Q: The target is a methyltransferase from Rhodococcus: MTERSHIEDVEFLLDVLDARPGTSVLAIDAGPASAVVAENVGPHGRVRVAPSVTRAHEFAQREKFDRIYALDIPDLREDTAAAAALAPLLTDDGQLWVIDGAGPGEDTGTVSMTVSTVLARAGFAIVDILERGSRVAVWAAVGQRHHG

The starting minibinder is: MKDLKIKSLKVYDEDGKLVIEAKNLEVKDGKALVKVKSIDGKDDLTIELRSQRKHLIVLVKDKNGKILASNAFDLKKGLPYVNSFKKMELEVE

Computed backbone of the complex, before any changes:
């Protein structure tokens, strides 16, 4: 990964995440972007960093988050159960953002559909799909899965 | 994003019963918000449509803004993604 690619990734993440001051964020991110997110949410916000989806509950420390983002997490292209485990970590109006990218010879539409399929099978409502260059972001929310 | 005309949208519950039918919807500037009643007349609902280049996202929300159903359609391939709660059928003009 080049430094230019890192800068573009962080800019896209910040644009889609829109984490305002005071926002609580669970970052499922092995890289450095969470530090910039922490600057944006400020001292009254919160960022917890998990290195993988399977460890998200461990690093969430029994808290819920207004935003969960996952950046370049391979499990979210195929593991419905791992994705489903994220739903309890969201606040009532919380947003899940799964950010991934199309590699060489790969179509962004295919990546976004693959991620969207996993999230839908996990029980999420798909709210939006955004693309920028080779990057895709899928916004998902907990739908009303139970009748009153 | 170009305007999109939708001939019909049907939403079914888990038992296959038709619960929403909307016809002749138009998505302008990538967005549409349409208030409807459920077919049984008991619920006031909102249909939100979001058109994104190659995708159409359809959200059904209750009166409080809670998402009851969501589907993303690949407009080029015609294959929907389906939330397990409710199935949708879409006919684009």
């Amino acid at each position: 990964m080049t430094e230019r690619s890192h800068i573009e990734d962080v800019e896209f993440l910040l644009d889609v995440l829109d984490a305002r001051p005071g926002t609580s964020v669970l970052a499922i991110d092995a890289g450095p972007a969470s530090a910039v997110v922490a600057e944006n949410v400020g001292p009254h916000g919160r960022v917890r960093v998990a290195p993988s989806v399977t460890r998200a509950h461990e690093f969430a420390q029994r808290e819920k988050f207004d935003r969960i983002y996952a950046l370049d997490i391979p499990d979210l292209r195929e593991d419905t159960a791992a994705a489903a485990a994220l739903a309890p970590l969201l606040t009532d109006d919380g947003q899940l953002w799964v950010i991934d990218g199309a590699g060489p010879g790969e179509d962004t539409g295919t990546v976004s559909m693959t991620v969207s399929t996993v999230l839908a099978r996990a029980g999420f409502a798909i709210v939006d799909i955004l693309e920028r260059g080779s990057r895709v972001a899928v916004w998902a929310a907990v739908g009303q899965r139970h009748h009153g | 994003m170009k305007d999109l005309k939708i001939k019909s949208l049907k939403v079914y519950d888990e038992d296959g019963k038709l619960v929403i039918e909307a016809k002749n919807l138009e998505v302008k500037d990538g967005k549409a918000l349409v208030k409807v009643k459920s077919i049984d007349g008991k619920d006031d609902l909102t249909i939100e449509l979001r058109s994104q280049r190659k995708h159409l996202i359809v959200l059904v929300k209750d009166k409080n803004g809670k998402i009851l159903a969501s589907n993303a359609f690949d407009l080029k391939k015609g294959l929907p993604y389906v939330n397990s709660f409710k199935k949708m059928e879409l006919e684009v003009e």

A: Structures and outcomes here are computed predictions, not laboratory measurements.

Q: What do the binder mutations Arg50Val, Asp62Met and Tyr81Gln do?

A: Computed binding goes down sharply, and no reliable pose emerges. Valine cannot keep Arg50's salt bridge to target Asp128, and glutamine removes the ring that lay against target Met113. Either loss could matter; binder Asp62 had no steady contact.

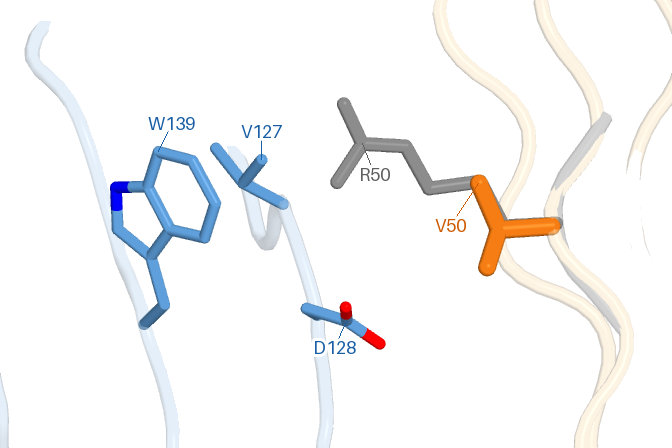
Arg50Val overlaid on the earlier pose near target Val127, Asp128 and Trp139, with the old side chain gray, the new orange and the target blue. Throughout, dashed lines are the polar contacts of just the one model drawn; the text counts only contacts that most of the models share.

Q: What about His55Arg with Ser70Gln?

A: The pair scores far below the starting design and cannot be placed confidently. His55 rested against target Met113 and Ile129, while Ser70 hydrogen-bonded to the target's Ile126 backbone. The longer replacements may not fit.

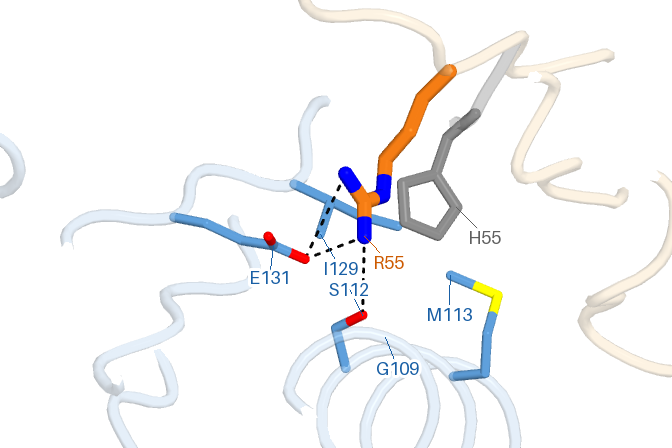
His55Arg beside target Met113, Ile129 and Glu131.

Q: And Ala72Leu with Lys86Asn?

A: Computed binding goes up greatly, making this the incumbent, the design that further mutations build on. Alanine on strand 6 only grazed target Ile129, whereas leucine reaches target Met113, plausibly filling a hydrophobic gap. Loop position 86 has no steady contact either way. Binder Glu14 and Arg53 also gain salt bridges to target Arg145 and Glu131, though neither mutation is tested alone.

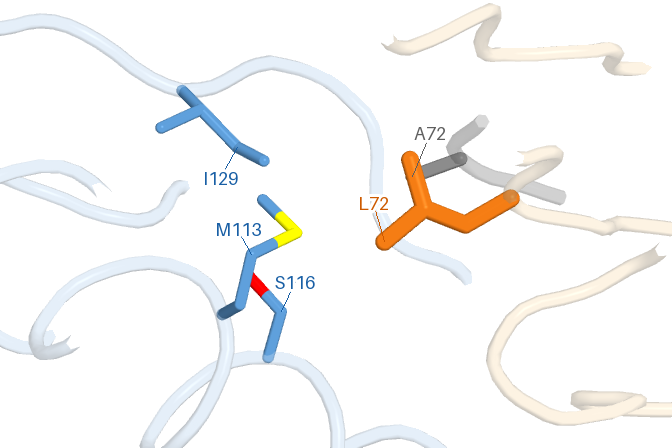
Ala72Leu near target Met113, Ser116 and Ile129.

Q: How do Ile57Leu and Ile67Val fare?

A: They score far below the incumbent, with no dependable pose. Ile57, on strand 5, lay across target Ile126 through Ile129; Ile67 touched target Ala125 and paired backbones with target Gln144. Both replacements remain hydrophobic, suggesting that shape matters.

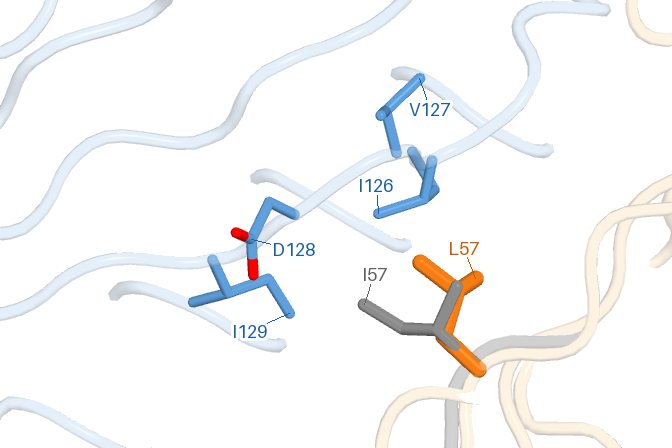
Ile57Leu overlaid on the earlier pose, along target Ile126 through Ile129.

Q: What follows from Glu14Gln, Ser70Leu and Leu72Ala?

A: They are predicted to diminish binding severely, leaving the pose uncertain. They remove the charge paired with target Arg145, the hydroxyl bonded to target Ile126 and the bulk against target Met113. Any could contribute.

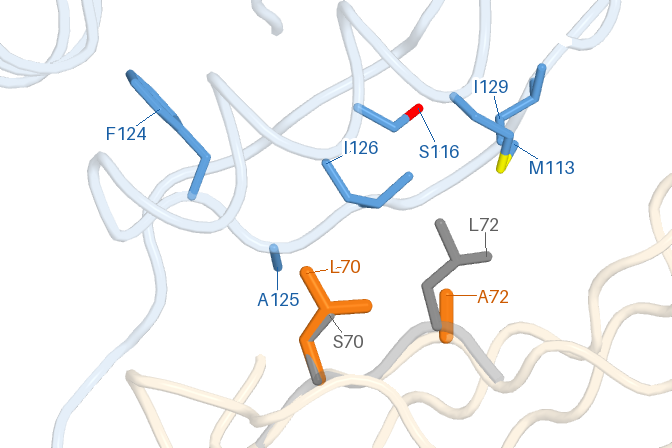
Ser70Leu and Leu72Ala overlaid on the earlier pose near target Met113, Ala125 and Ile126.

Q: And Ile57Val with Phe85Trp?

A: Computed binding goes far down. The shorter valine only skims the target strand that isoleucine covered. Tryptophan keeps the loop's contacts with target Ala125 and Gly143 and bonds to target Gly123's backbone, but neighboring binder Ser84 loses contacts. Thinner packing or a crowded loop could be responsible.

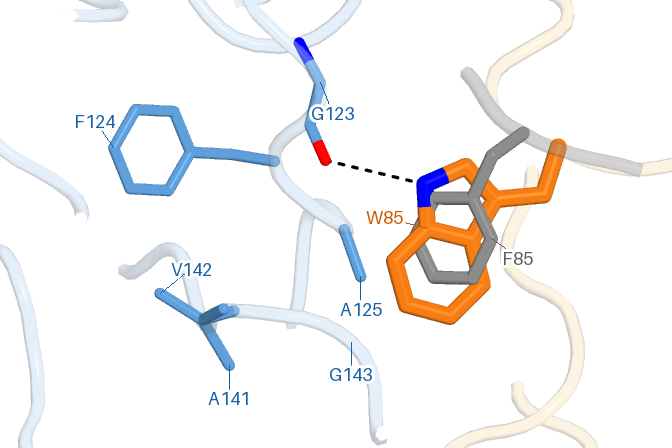
Phe85Trp among target Gly123, Phe124, Ala125 and Gly143.

Q: What happens with Leu59His and Leu68Ile?

A: This trial scores far below the incumbent. Histidine still meets target Val127 and bonds to target Ile126's backbone, while binder Ser70 loses its bond there. Isoleucine keeps target His146 but loses target Gln144. A polar ring may suit the hydrophobic site at 59 poorly.

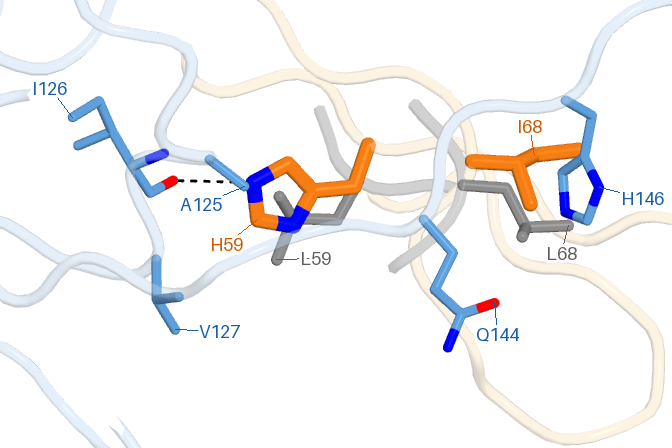
Leu59His and Leu68Ile near target Ile126, Val127, Gln144 and His146.

Q: How about Arg50Pro and Phe85Lys?

A: Computed binding goes down steeply, and the pose moves. Proline gives up the salt bridge to target Asp128 and may distort binder strand 4. Lysine only brushes target Gly143, where phenylalanine had packed.

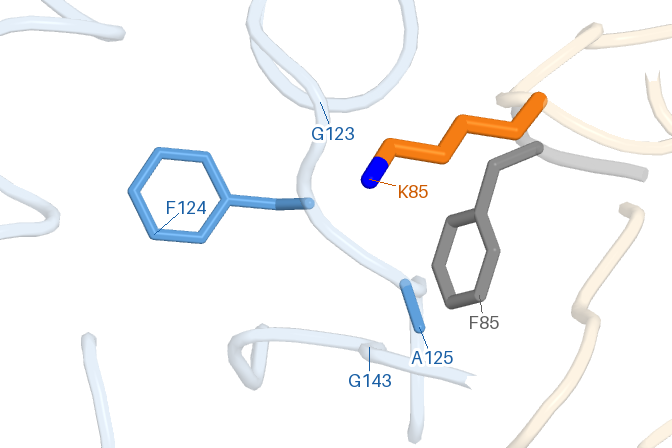
Phe85Lys near target Ala125 and Gly143.

Q: What do Gln52Asn, His55Trp and Leu68Ile do?

A: They are predicted to boost binding, and all are carried forward. Tryptophan offers target Met113 and Ile129 a broader ring than histidine did, which may help. However, asparagine loses glutamine's bond to target Ile129's backbone, and isoleucine loses target Gln144, so the contacts do not clearly explain the gain.

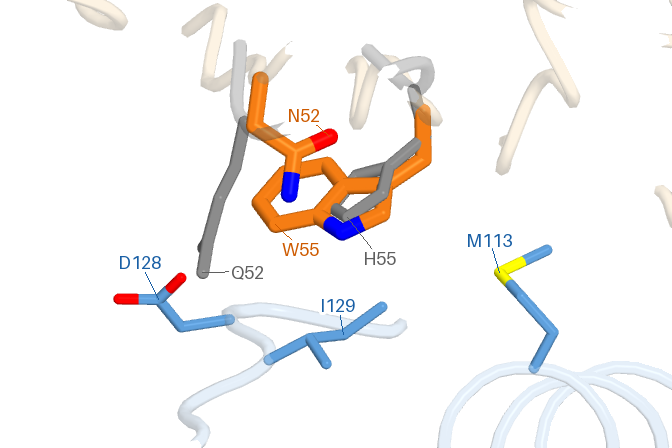
His55Trp and Gln52Asn beside target Met113, Asp128 and Ile129.

Q: And Glu14Asp, Ile57Trp and Ser84Met?

A: They score far below the new incumbent, without a trustworthy pose. Tryptophan may be too bulky for isoleucine's seat on the target strand. Aspartate shortens the reach toward target Arg145, and methionine lacks the hydroxyl for serine's bond to target Phe124's backbone.

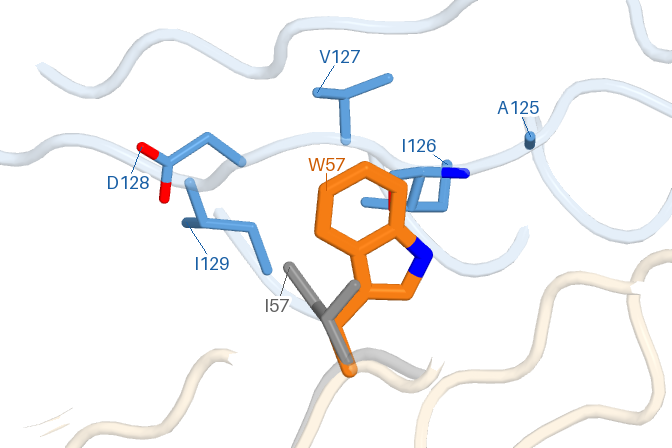
Ile57Trp overlaid on the earlier pose, along target Ala125 through Ile129.

Q: What about Lys54Ile, Leu59Pro and Phe85Tyr?

A: Computed binding goes down heavily, and the binder shifts. Isoleucine trades a salt bridge with target Asp107 for contact with target Gly109, while tyrosine preserves phenylalanine's contacts. Proline scarcely reaches target Val127 and, lacking a backbone amide hydrogen, may disrupt strand 5.

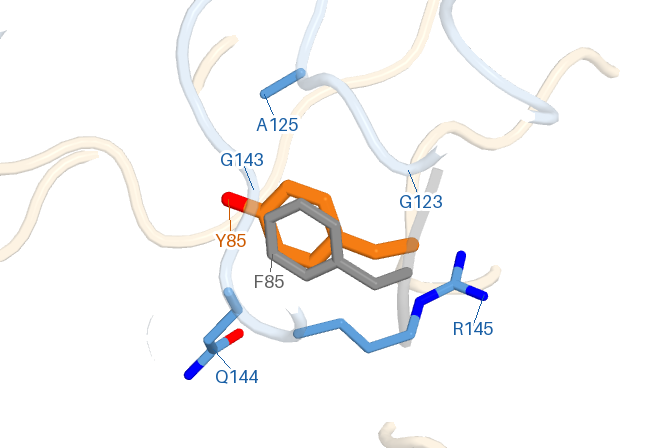
Phe85Tyr near target Ala125, Gly143 and Gln144.

Q: How do Glu14Arg, Lys66Glu and Ser84Met compare?

A: They score below the incumbent. The charge reversals remove salt bridges to target Arg145 and Asp93, and methionine loses the bond to target Phe124's backbone. These polar losses may add up.

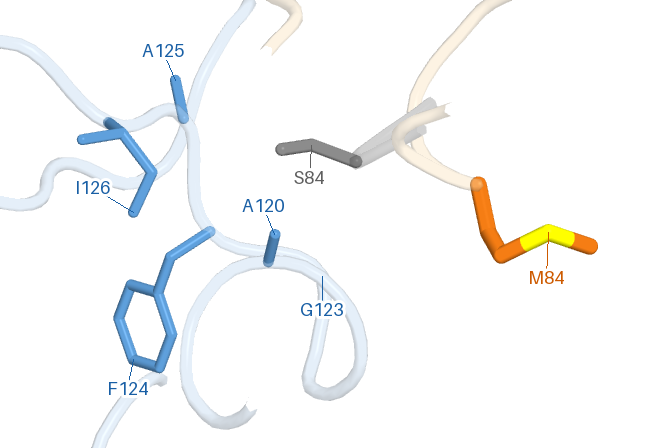
Ser84Met near target Ala120 and Phe124.

Q: And Lys54Tyr with Ser70Asn?

A: Together they are predicted to diminish binding. Tyrosine loses the salt bridge to target Asp107 and finds no steady partner. Asparagine bonds to target Ile126's backbone, which serine no longer does in this incumbent, but binder Leu59 and Ser84 lose contacts, perhaps offsetting that.

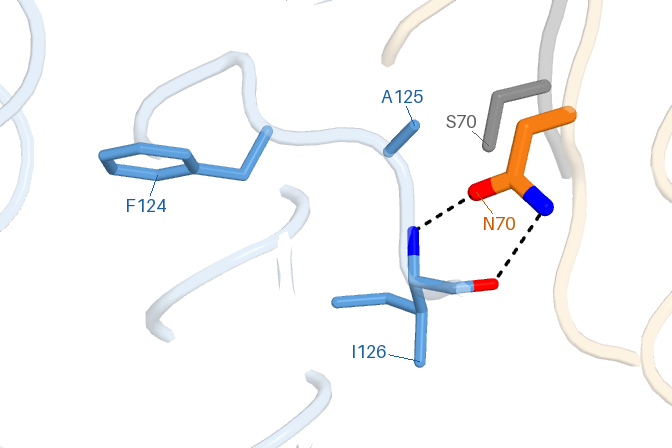
Ser70Asn beside target Phe124, Ala125 and Ile126.

Q: What comes of Ile68Leu, Gly78Asp and Val82Phe?

A: The variant scores far below the incumbent, in an altered pose. Leucine loses target His146, and position 78 still has no steady contact. Valine sat against the target's helical Thr117 and Ala120; phenylalanine leaves that site, possibly because it is too large.

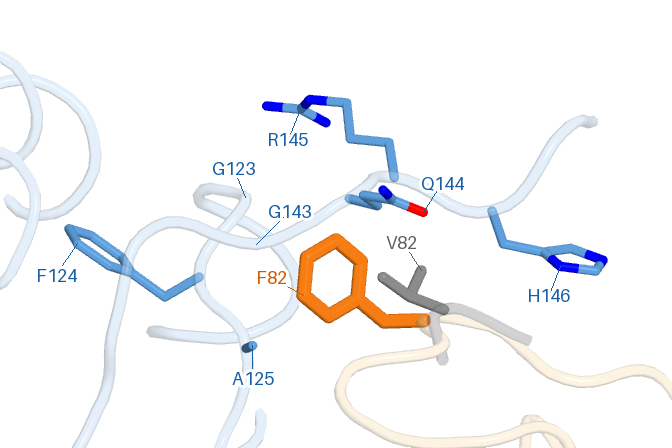
Val82Phe near target Gln144, Arg145 and His146, with the old binder overlaid on the new pose.

Q: What about Ser70Asn with Leu72Ile?

A: Computed binding goes down. Both new residues add contact with target Ile126, and isoleucine retains target Met113, so local contacts do not explain the drop. Elsewhere, binder Lys66 loses its salt bridge to target Asp93.

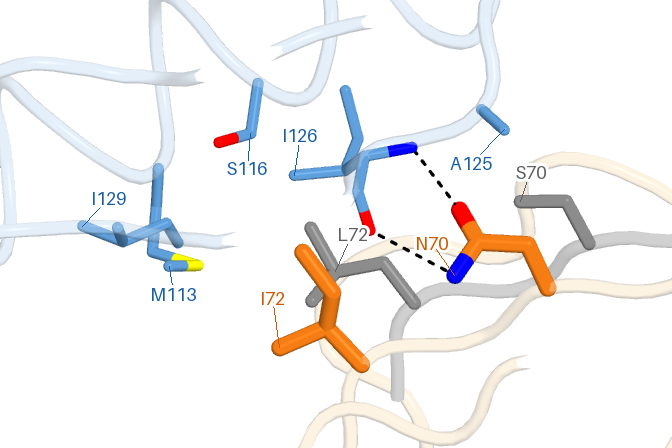
Leu72Ile and Ser70Asn near target Met113, Ala125 and Ile126.

Q: And Lys54Tyr with Asn71Leu?

A: This pair scores above the incumbent and replaces it. Tyrosine gives up target Asp107 but now settles against target Gly109, whose lack of a side chain leaves room for a ring. Position 71 makes no steady contact before or after, so any contribution is probably indirect. Binder Asp43 gains a hydrogen bond to target His146, while binder Glu14 loses its salt bridge.

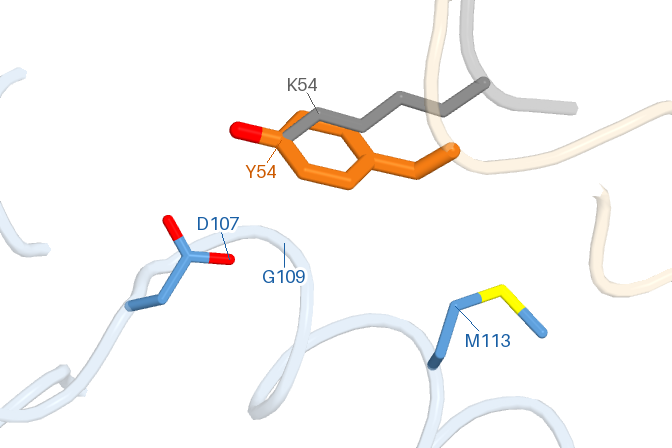
Lys54Tyr near target Asp107, Gly109 and Met113.

Q: What do Ile6Val, Trp55His and Ser70Asn do?

A: Computed binding goes up, and all three are kept. Histidine retains target Met113 and Ile129 and adds a hydrogen bond to target Ser112. Asparagine bonds to target Ile126's backbone, while position 6 has no steady contact. Binder Asn52 and Arg53 also engage target Ile129 and Glu131. Since Ser70Asn appeared in losing trials too, its value may depend on its companions.

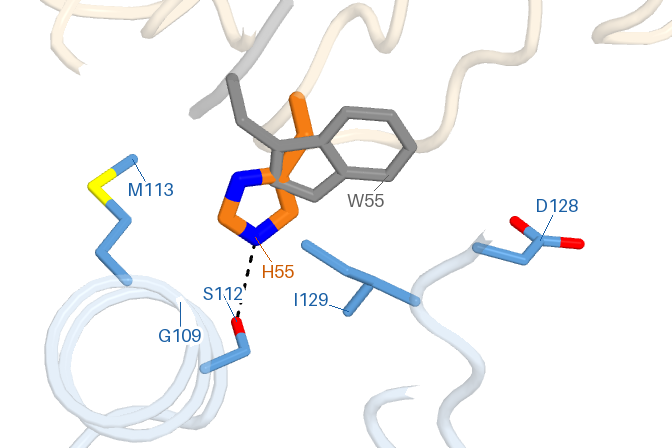
Trp55His beside target Ser112, Met113 and Ile129.

Q: How about Asn70Thr, Val82Ile and Asn83Pro?

A: They are predicted to diminish binding greatly. Threonine loses the bond to target Ile126, and isoleucine loses valine's contact with target Ala120. Proline only grazes that alanine and may distort strand 7.

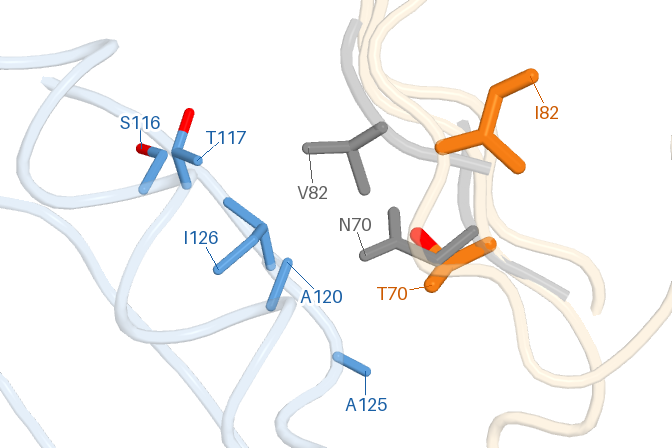
Asn70Thr and Val82Ile near target Ala120, Ala125 and Ile126.

Q: Which design is best overall?

A: The incumbent formed by adding Ile6Val, Trp55His and Ser70Asn. It scores far above the start, with a confidently predicted interface: MKDLKVKSLKVYDEDGKLVIEAKNLEVKDGKALVKVKSIDGKDDLTIELRSNRYHLIVLVKDKNGKIIANLLFDLKKGLPYVNSFNKMELEVE

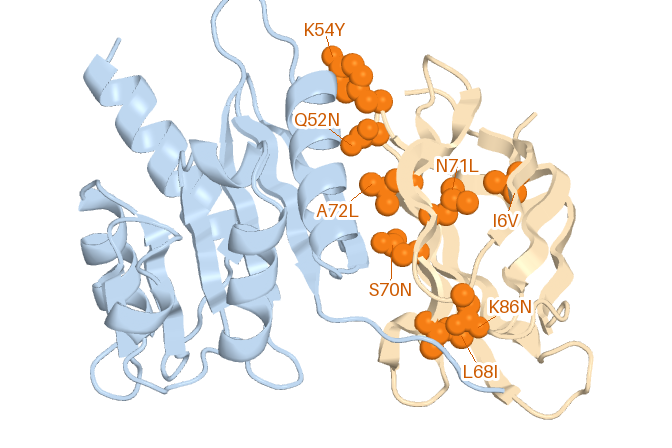
The final complex, target pale blue and binder pale orange, with side chains that differ from the start as orange spheres.

Q: What does this target want from a binder?

A: The predictions favor closely fitted hydrophobic side chains along the target's Ala125 to Ile129 strand: binder Ile57, Leu59, Ile67 and Leu72. Polar partners surround them, with binder Arg50 and Arg53 pairing with target Asp128 and Glu131, and binder Asn52 and Asn70 bonding to the strand's backbone. Against the target helix, they favor rings at binder positions 54 and 55 and a compact valine at 82, while binder Phe85 covers the target loop around Gly143.

They disfavor prolines in strands, reshaping Ile57, a polar residue at 59, removing Arg50 and reversing the charges at 14 and 66. Because the mutations always come in groups, each preference remains an inference.